The starting design is an 81-residue minibinder that lays its sixth strand alongside a strand of its target, an M23 family metallopeptidase from Tenacibaculum (possibly a single domain of it). Every structure and outcome here is computed; none is measured.

Target sequence: MKSPLQPIITRGKDATGNGWYGARRGNRKHEGVDFVGVPGQKVFACVDGRVRIGNVYAYSTKMKLVELKNNTYKVKQMYVQPTVKNGQMVKAGDVIGTLQDVATFHGSNNMKPHCHVGVWKHGLLTDPEPLIIPCSCLNV

Starting binder: GVVTQTIPVFLSGQFVNVKFTIKYELDKTIKKTWYIKVKGVKYRIDQTDKQIDDEVYVTARIYNAKTGDLLYKIRFVVKLN

Predicted structure:
Amino acid sequence: MKSPLQPIITRGKDATGNGWYGARRGNRKHEGVDFVGVPGQKVFACVDGRVRIGNVYAYSTKMKLVELKNNTYKVKQMYVQPTVKNGQMVKAGDVIGTLQDVATFHGSNNMKPHCHVGVWKHGLLTDPEPLIIPCSCLNV
Amino acid sequence: GVVTQTIPVFLSGQFVNVKFTIKYELDKTIKKTWYIKVKGVKYRIDQTDKQIDDEVYVTARIYNAKTGDLLYKIRFVVKLN
């Protein structure tokens, strides 16, 4: 599957904990991987699929997610201002929106802006990091 | 050969343009450890460069050099012309 952001930067430890799959989050574990980026940066679809737009938090409509579903995968890409619509079909690597600033939303100077990616393979929660294949960068 | 790639990384409360120097030789893996300092904080960068065909696969891990905390995993590919 494709990276949600380019280059691929996944966060480790910060004030909110580690950003990798299975990292401790109080009484539960991190159900995805945090891909670091700059607010306003283009976000790409990780997989082919049908779009569903949702809210990350029950108490606010400000932080959005794009969910992509196909026969193999369900992928949630969180903190994405969508440029796609509910029910739209996309291909992996298509632009689906722009990165939101989750750090400013929480009023935190220590949180890194990121796209959280959760992956279910055949309905089973799975570590996204080994599934993400880097694309060729532009030559320097 | 040698190429460079700049990656913006959030360090010490700001985005810093980290300049990666990428040494490559066909079918070789080249590893190096190097350091940067940002606002008095030292960071260790463990870098691995591997050329396959006309592409160089770069992986890097950035640590706080004092605490040993892993802060970032970075992956990118540079296409040689």

Backbone hydrogen bonds join binder Leu70, Leu71, Lys73 and Arg75 to target Lys13, Gly12, Thr10 and Ile8, respectively. Around this pairing, binder Tyr72 and Ile74 cover target Ile9, while binder Ile7 and Phe15 rest on target Pro7 and Val38. Binder Asp69 and Lys73 form salt bridges with target Lys13 and Glu129, and binder Val77 lies against target Pro134, Cys135 and Ser136. Each trial makes mutations in the best binder so far, called the baseline, and is judged against it.

Q: Is Thr48Ile predicted to be deleterious to binding of the target?

A: No, it comes out neutral, and the baseline stands. Position 48 sits on the binder's fourth strand, where neither polar threonine nor hydrophobic isoleucine makes lasting contact with the target.

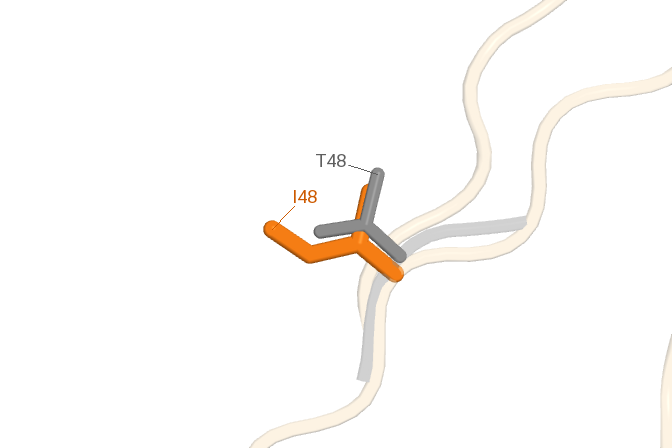
Thr48Ile is shown with the old side chain gray and the new one orange; target residues, blue in close-ups, are too distant to appear here. These views use one predicted model apiece and draw its polar contacts as dashes; the text counts only contacts that most of the models share.

Q: Is the Phe15Trp variant predicted to be the better binder here?

A: No, it is predicted to be comparable, so Phe15 stays. From the second strand, phenylalanine touches target Val38, and the larger tryptophan also reaches Gly37. The extra coverage brings no evident benefit.

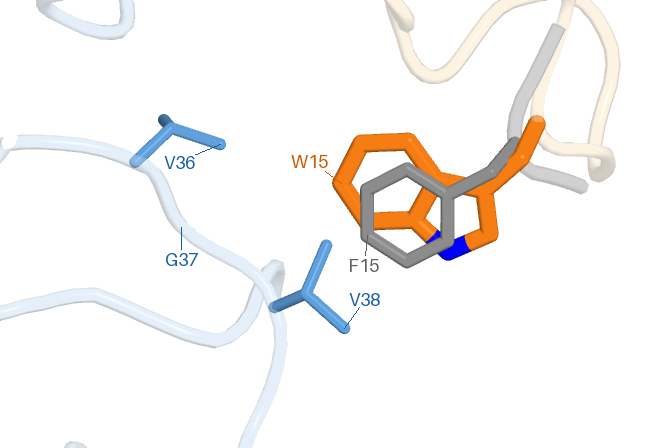
Phe15Trp is shown with target Val36, Gly37 and Val38.

Q: Does Val77Ile + Asn81Tyr leave binding unchanged?

A: No, predicted binding goes down, and both are dropped. On the sixth strand, isoleucine meets target Pro134, Cys135 and Ser136 just as valine does, while the binder's last residue has no stable partner in either form. These contacts do not explain the loss or show which mutation causes it.

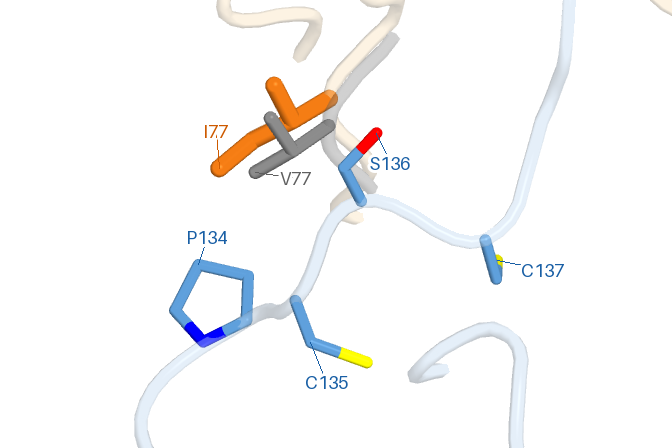
Val77Ile is shown with target Pro134, Cys135, Ser136 and Cys137.

Q: Could you help me understand the effect of Ile74Arg on how well the binder recognises the target?

A: Predicted recognition suffers greatly, so Ile74 stays. Isoleucine rests against target Ile9 in the middle of the paired strand, whereas the arginine variant cannot be placed reliably on the target. A long, charged side chain probably suits this hydrophobic spot poorly.

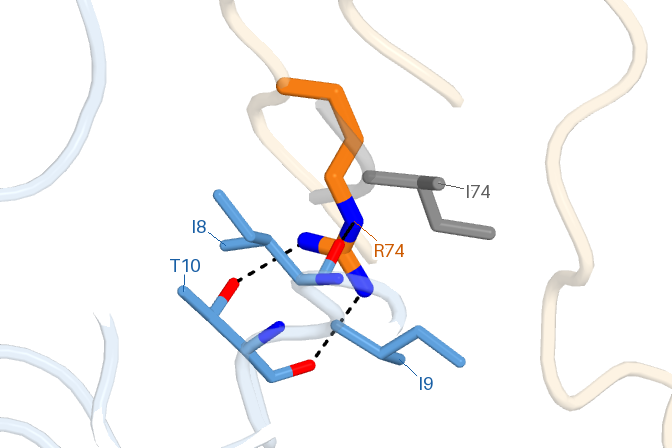
Ile74Arg is shown with target Ile8, Ile9 and Thr10.

Q: Does the Gln5Leu variant hold on to the target more tightly?

A: Seemingly not; its modelled grip stays similar, and the baseline stands. Glutamine on the first strand only grazes target Leu138 and Val140, while leucine settles against Leu138. Binder Phe76 also meets that residue, and binder Phe15 gains target Gly37 and Pro39. Added contacts need not add up to a better design.

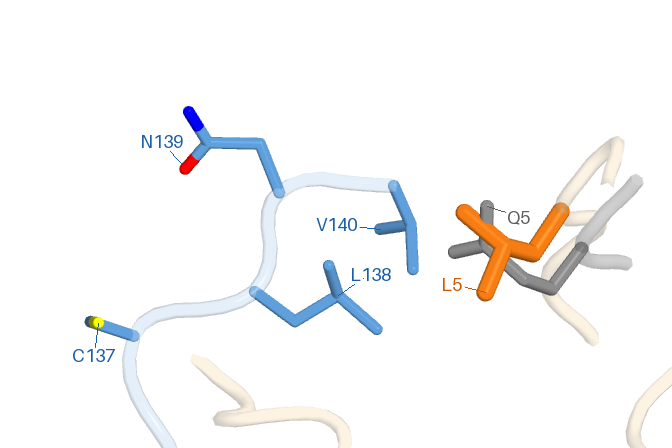
Gln5Leu is shown with target Cys137, Leu138, Asn139 and Val140.

Q: Is Arg75Lys + Asn81Phe expected to be deleterious to binding?

A: Yes, it is predicted to be deleterious, and neither is kept. Lysine preserves the backbone pairing and packing with target Ile8, but loses arginine's hydrogen bonds to the backbone of target Glu129 and Ile132. Binder Phe81 merely brushes target Leu138, and binder Lys79 gains a backbone bond to target Cys137. Lysine's single amine may be a poor substitute for arginine's branched guanidinium group, though the paired mutations leave the cause open.

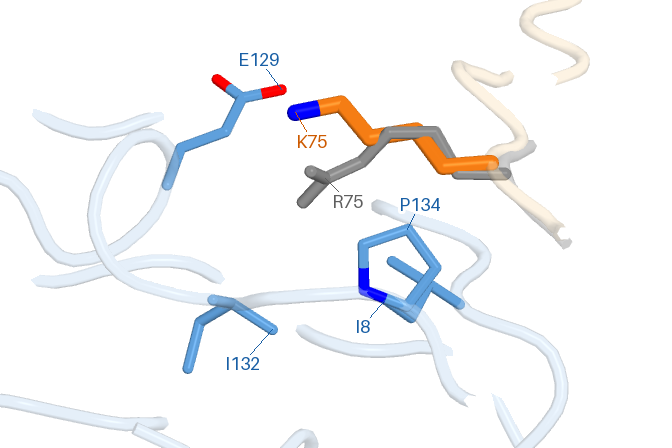
Arg75Lys is shown with target Ile8, Glu129, Ile132 and Pro134.

Q: Is the Val77Met + Lys79Leu variant predicted to be the better binder?

A: No, the prediction is comparable, and the baseline stands. Methionine keeps target Ser136 but gives up Pro134 and Cys135. The hydrogen bond from binder position 79 to target Asn139 disappears, as does that from binder Glu55 to target Ser136. This end of the sixth strand appears able to spare some contacts.

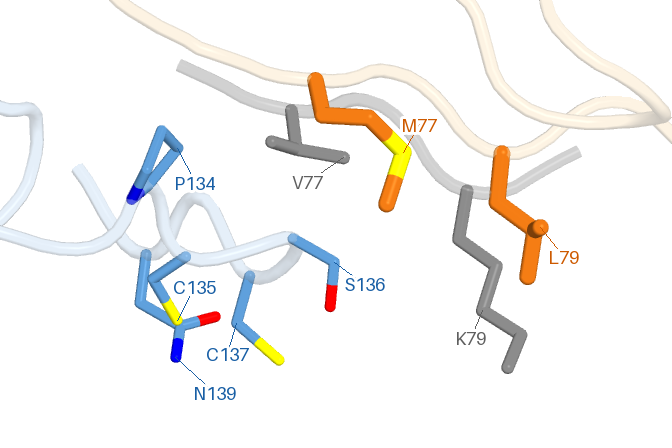
Val77Met + Lys79Leu is shown with target Pro134 through Cys137 and Asn139.

Q: Does Leu70Phe leave binding unchanged?

A: No, computed binding goes up, and this becomes the baseline. In the loop before the sixth strand, phenylalanine keeps leucine's backbone bond to target Lys13 and its contact with Trp20, and adds packing against Gly12. Glycine has no side chain, so a flat ring can plausibly lie close against its backbone. Binder Arg75 also gains a salt bridge with target Glu129.

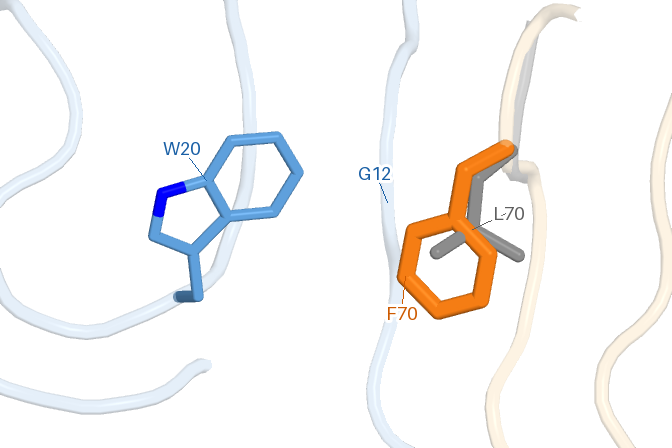
Leu70Phe is shown with target Gly12 and Trp20.

Q: What does Leu71Glu do to the binder's recognition of the target?

A: Predicted recognition looks essentially the same, so the baseline stands. At the start of the sixth strand, glutamate retains the backbone bond to target Gly12 and adds a salt bridge and a backbone hydrogen bond with target Lys112. The cost of drawing charged groups out of water may offset those gains.

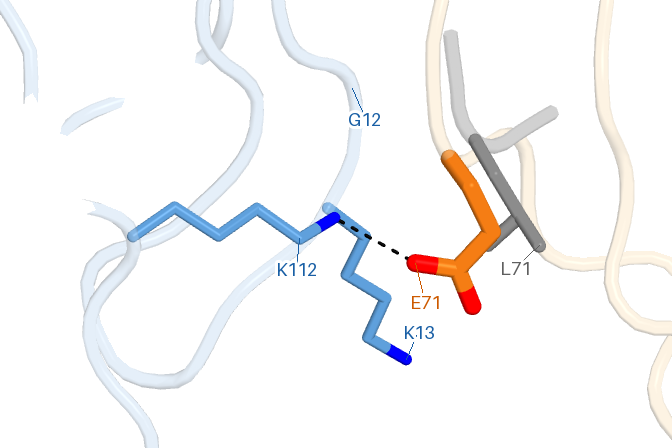
Leu71Glu is shown with target Gly12, Lys13 and Lys112.

Q: Does the Lys23Pro + Lys42Glu variant hold on more tightly?

A: Seemingly not; its predicted grip is similar, and neither is carried forward. These positions, on the second and fourth strands, have no persistent contact with the target before or after.

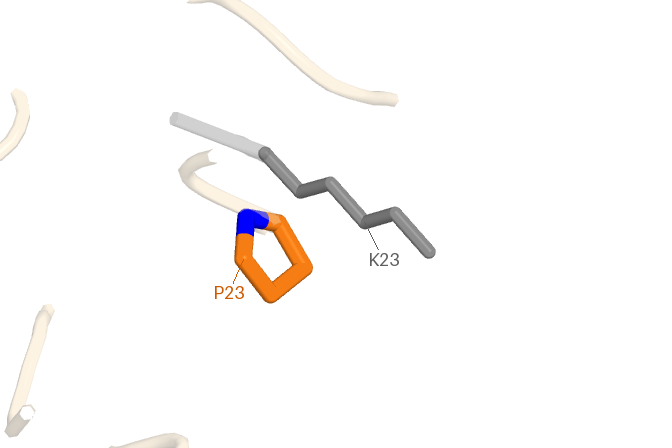
Lys23Pro is shown with no target residue near enough to draw.

Q: Is Tyr57Phe + Lys73Tyr predicted to be deleterious to binding?

A: Yes, the predicted loss is large, and both are discarded. Position 57, on the fifth strand, loses a faint touch on target Pro134. Tyrosine at 73 keeps the backbone bond to target Thr10 and lies against Thr10 and Ile133, but forfeits lysine's salt bridge with target Glu129.

The binder also shifts. Its Pro8 gains target Val38 and its Phe10 gains target Lys112 and Pro113, while its Phe70 leaves target Trp20 and its Arg75 loses the bridge to target Glu129 and the bond to Ile132. A bulky ring at 73 may disturb this polar cluster, but that mutation is not tested alone.

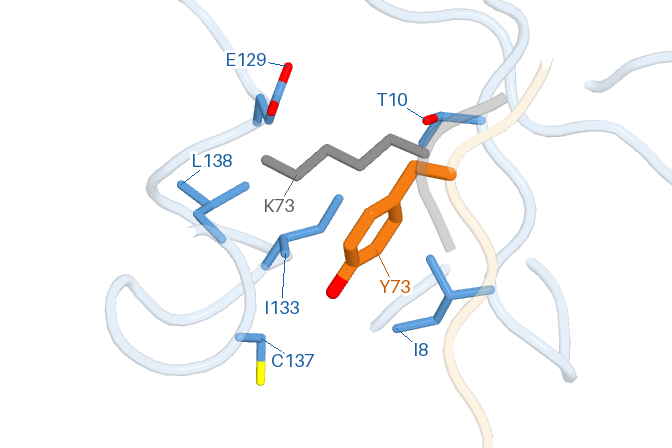
Lys73Tyr is shown with target residues including Ile8, Thr10, Glu129 and Ile133.

Q: Is the Ile7Leu variant predicted to bind better?

A: No, it is predicted to be comparable, and Ile7 stays. Both side chains reach from the first strand to target Pro7, which seems to accept either hydrophobic shape.

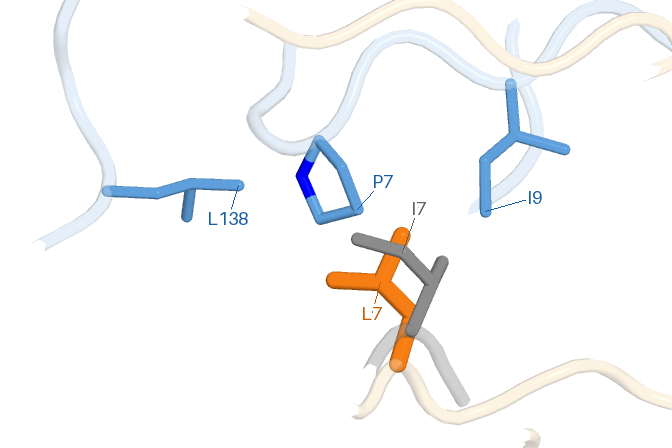
Ile7Leu is shown with target Pro7, Ile9 and Leu138.

Q: Does Ile74Leu leave binding unchanged?

A: Yes, predicted binding is about the same, and Ile74 stays. Leucine covers target Ile9 as isoleucine does. Set beside the arginine result, this suggests that hydrophobic character matters more here than exact branching.

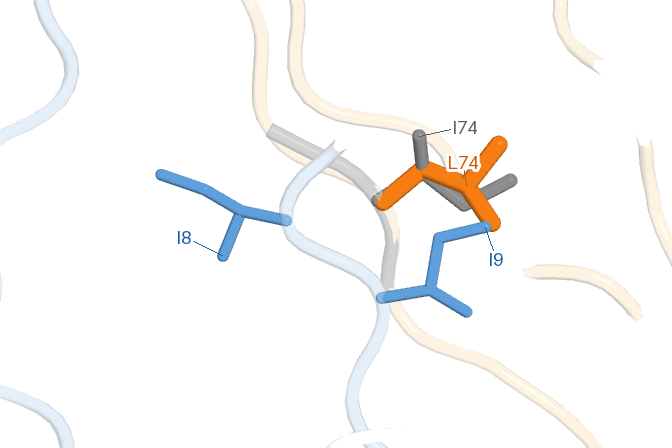
Ile74Leu is shown with target Ile8 and Ile9.

Q: How does Tyr57Ala affect recognition of the target?

A: Modelled recognition looks much the same, and the baseline stands. Removing the ring costs only a glancing contact with target Pro134. Since this tyrosine appears dispensable, suspicion for the loss with Tyr57Phe + Lys73Tyr falls more on position 73.

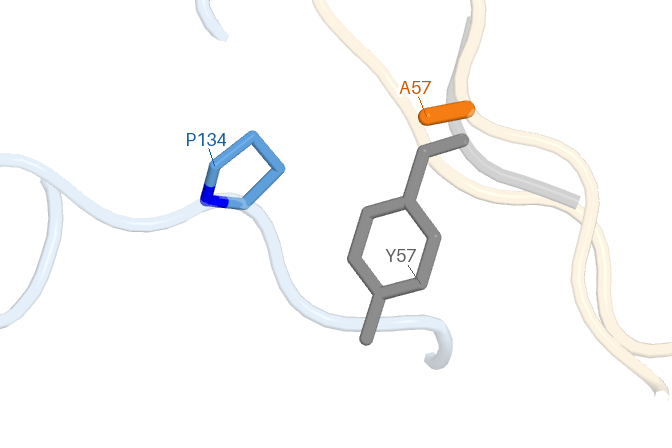
Tyr57Ala is shown with target Pro134.

Q: With Phe70 now in the binder, does the Thr48Ile variant hold on more tightly?

A: Seemingly yes; its predicted grip tightens, and it becomes the baseline. Position 48 still makes no lasting target contact. Elsewhere, binder Pro8, Phe10 and Phe15 gain target Val38, Lys112 and Gly37, respectively, while binder Phe70 leaves target Trp20 and binder Lys73 and Arg75 lose their salt bridges with target Glu129. The effect is presumably indirect, and the contacts do not explain why it appears only on this baseline.

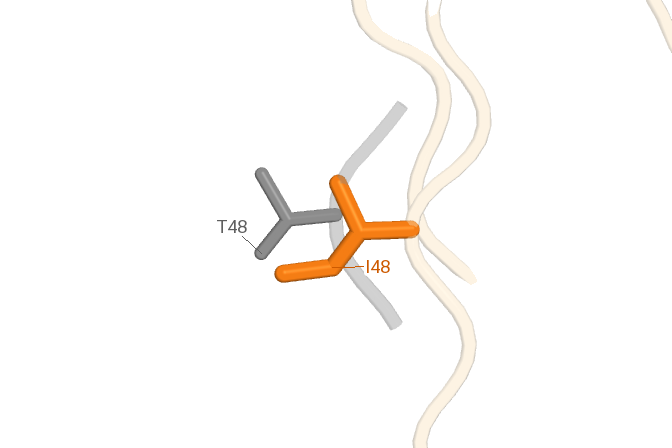
Thr48Ile is shown with no target residue close enough to appear.

Q: Is Arg75Tyr expected to be deleterious to binding?

A: Yes, it is predicted to be strongly deleterious, so Arg75 stays. Tyrosine keeps the pairing and packing with target Ile8 and trades Pro134 for Ile133, but loses the hydrogen bond to the backbone of target Ile132. Binder Val77 leaves target Pro134 and Cys135, and binder Glu55 loses target Ser136, although binder Lys73 regains its bridge to target Glu129. Both replacements tried at 75 lose the Ile132 bond, which suggests that arginine's reach and hydrogen-bond donors matter.

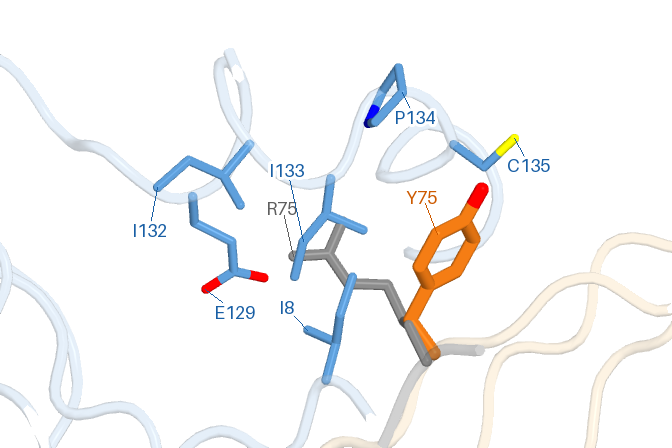
Arg75Tyr is shown with target Ile8, Glu129 and Ile132 through Cys135.

Q: On the baseline carrying Ile48, is the Leu71Glu variant predicted to be the better binder?

A: No, it is predicted to be worse, and the baseline stands. Glutamate again keeps the bond to target Gly12 and bridges to Lys112, this time without the extra backbone hydrogen bond. Binder Lys73 and Arg75 gain polar contacts with target Glu129, but binder Pro8, Phe15 and Val77 lose target Val38, Pro113 and Asn139, respectively. Those losses may outweigh the new charge pairs.

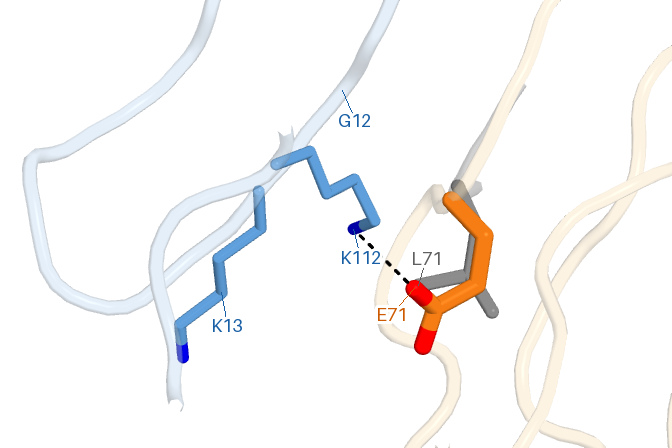
Leu71Glu is shown beside target Gly12, Lys13 and Lys112.

Q: Does Leu71Glu + Tyr72His leave binding unchanged?

A: No, predicted binding goes up, and both enter the baseline. Glutamate keeps the bond to target Gly12 and makes both the salt bridge and the backbone hydrogen bond with Lys112. Next along the strand, histidine retains tyrosine's contacts with target Ile9, Val36 and Lys112, gives up Arg11, and adds a hydrogen bond to the backbone of Thr10. Binder Phe10 and Phe15 gain target Met111 and Val36.

Glutamate alone does worse on the same baseline, so histidine makes the difference, perhaps because its smaller ring can pack and hydrogen-bond at once. Whether it helps without glutamate is untested.

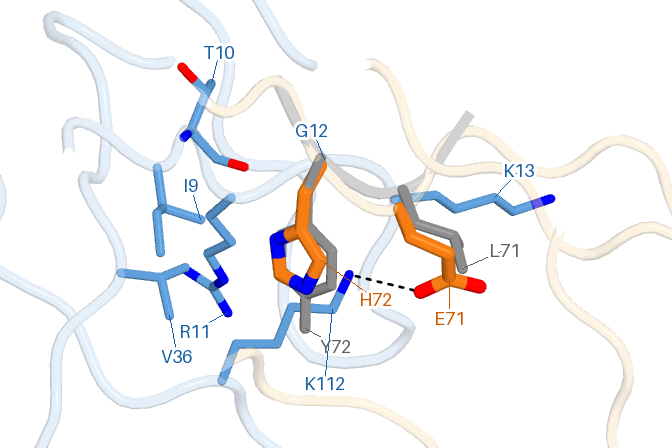
Leu71Glu + Tyr72His is shown with target Ile9 through Lys13, Val36 and Lys112.

Q: Could you explain the effect of Ile7Ser + Phe15Leu on recognition?

A: Predicted recognition suffers greatly, and neither is kept. In the baseline, binder Ile7 touches target Pro7, and binder Phe15 spans target Val36 through Pro39 and Pro113. The variant has no dependable placement on the target. Shrinking both side chains and making one polar probably removes too much hydrophobic surface, though their shares cannot be separated.

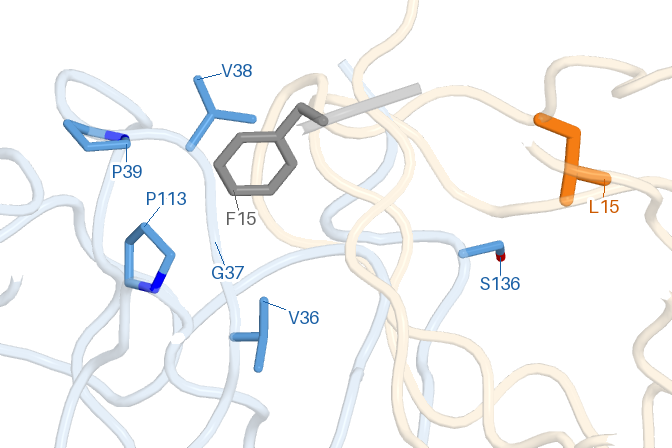
Phe15Leu, with the variant laid onto the earlier design's pose, is shown with target Val36 through Pro39, Pro113 and Ser136.

The best design overall carries Thr48Ile + Leu70Phe + Leu71Glu + Tyr72His. It is predicted to be a far better binder than the start, and its interface is modelled with confidence.

Final binder: GVVTQTIPVFLSGQFVNVKFTIKYELDKTIKKTWYIKVKGVKYRIDQIDKQIDDEVYVTARIYNAKTGDFEHKIRFVVKLN

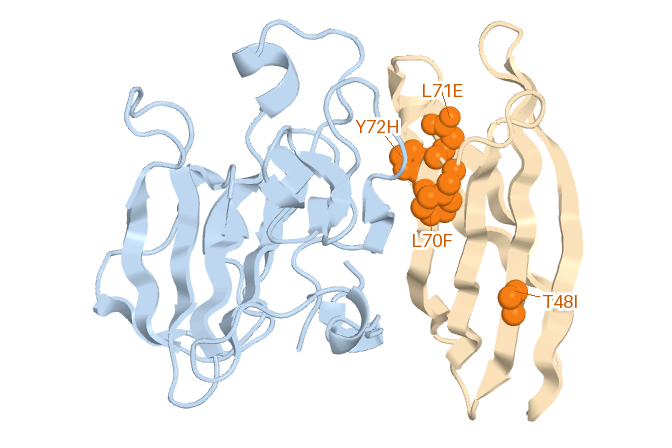
The whole final complex shows the target in pale blue and the binder in pale orange, with side chains that differ from the start as orange spheres.

What, then, does this target want? The predictions favor a binder strand and its preceding loop paired with the target backbone from Ile8 to Lys13. Along that stretch they favor phenylalanine at binder 70 over target Gly12, glutamate at 71 facing target Lys112 when histidine accompanies it at 72, isoleucine or leucine at 74 against target Ile9, and arginine at 75 reaching target Glu129 and the Ile132 backbone. Lysine is the safer choice at 73, although its salt bridge appears dispensable. Beside the strand, they favor a hydrophobic residue at binder 7 on target Pro7 and an aromatic ring at 15 over target Val38. Isoleucine at binder 48 helps with Phe70 present, apparently indirectly.

The predictions argue against arginine at binder 74, replacing Arg75, shrinking 7 and 15 together, and probably a bulky ring at 73. Both variants with an aromatic residue at 81 also fare worse, though neither isolates it. Finally, they favor judging each mutation in context, since the same change can fare differently once the rest of the binder changes.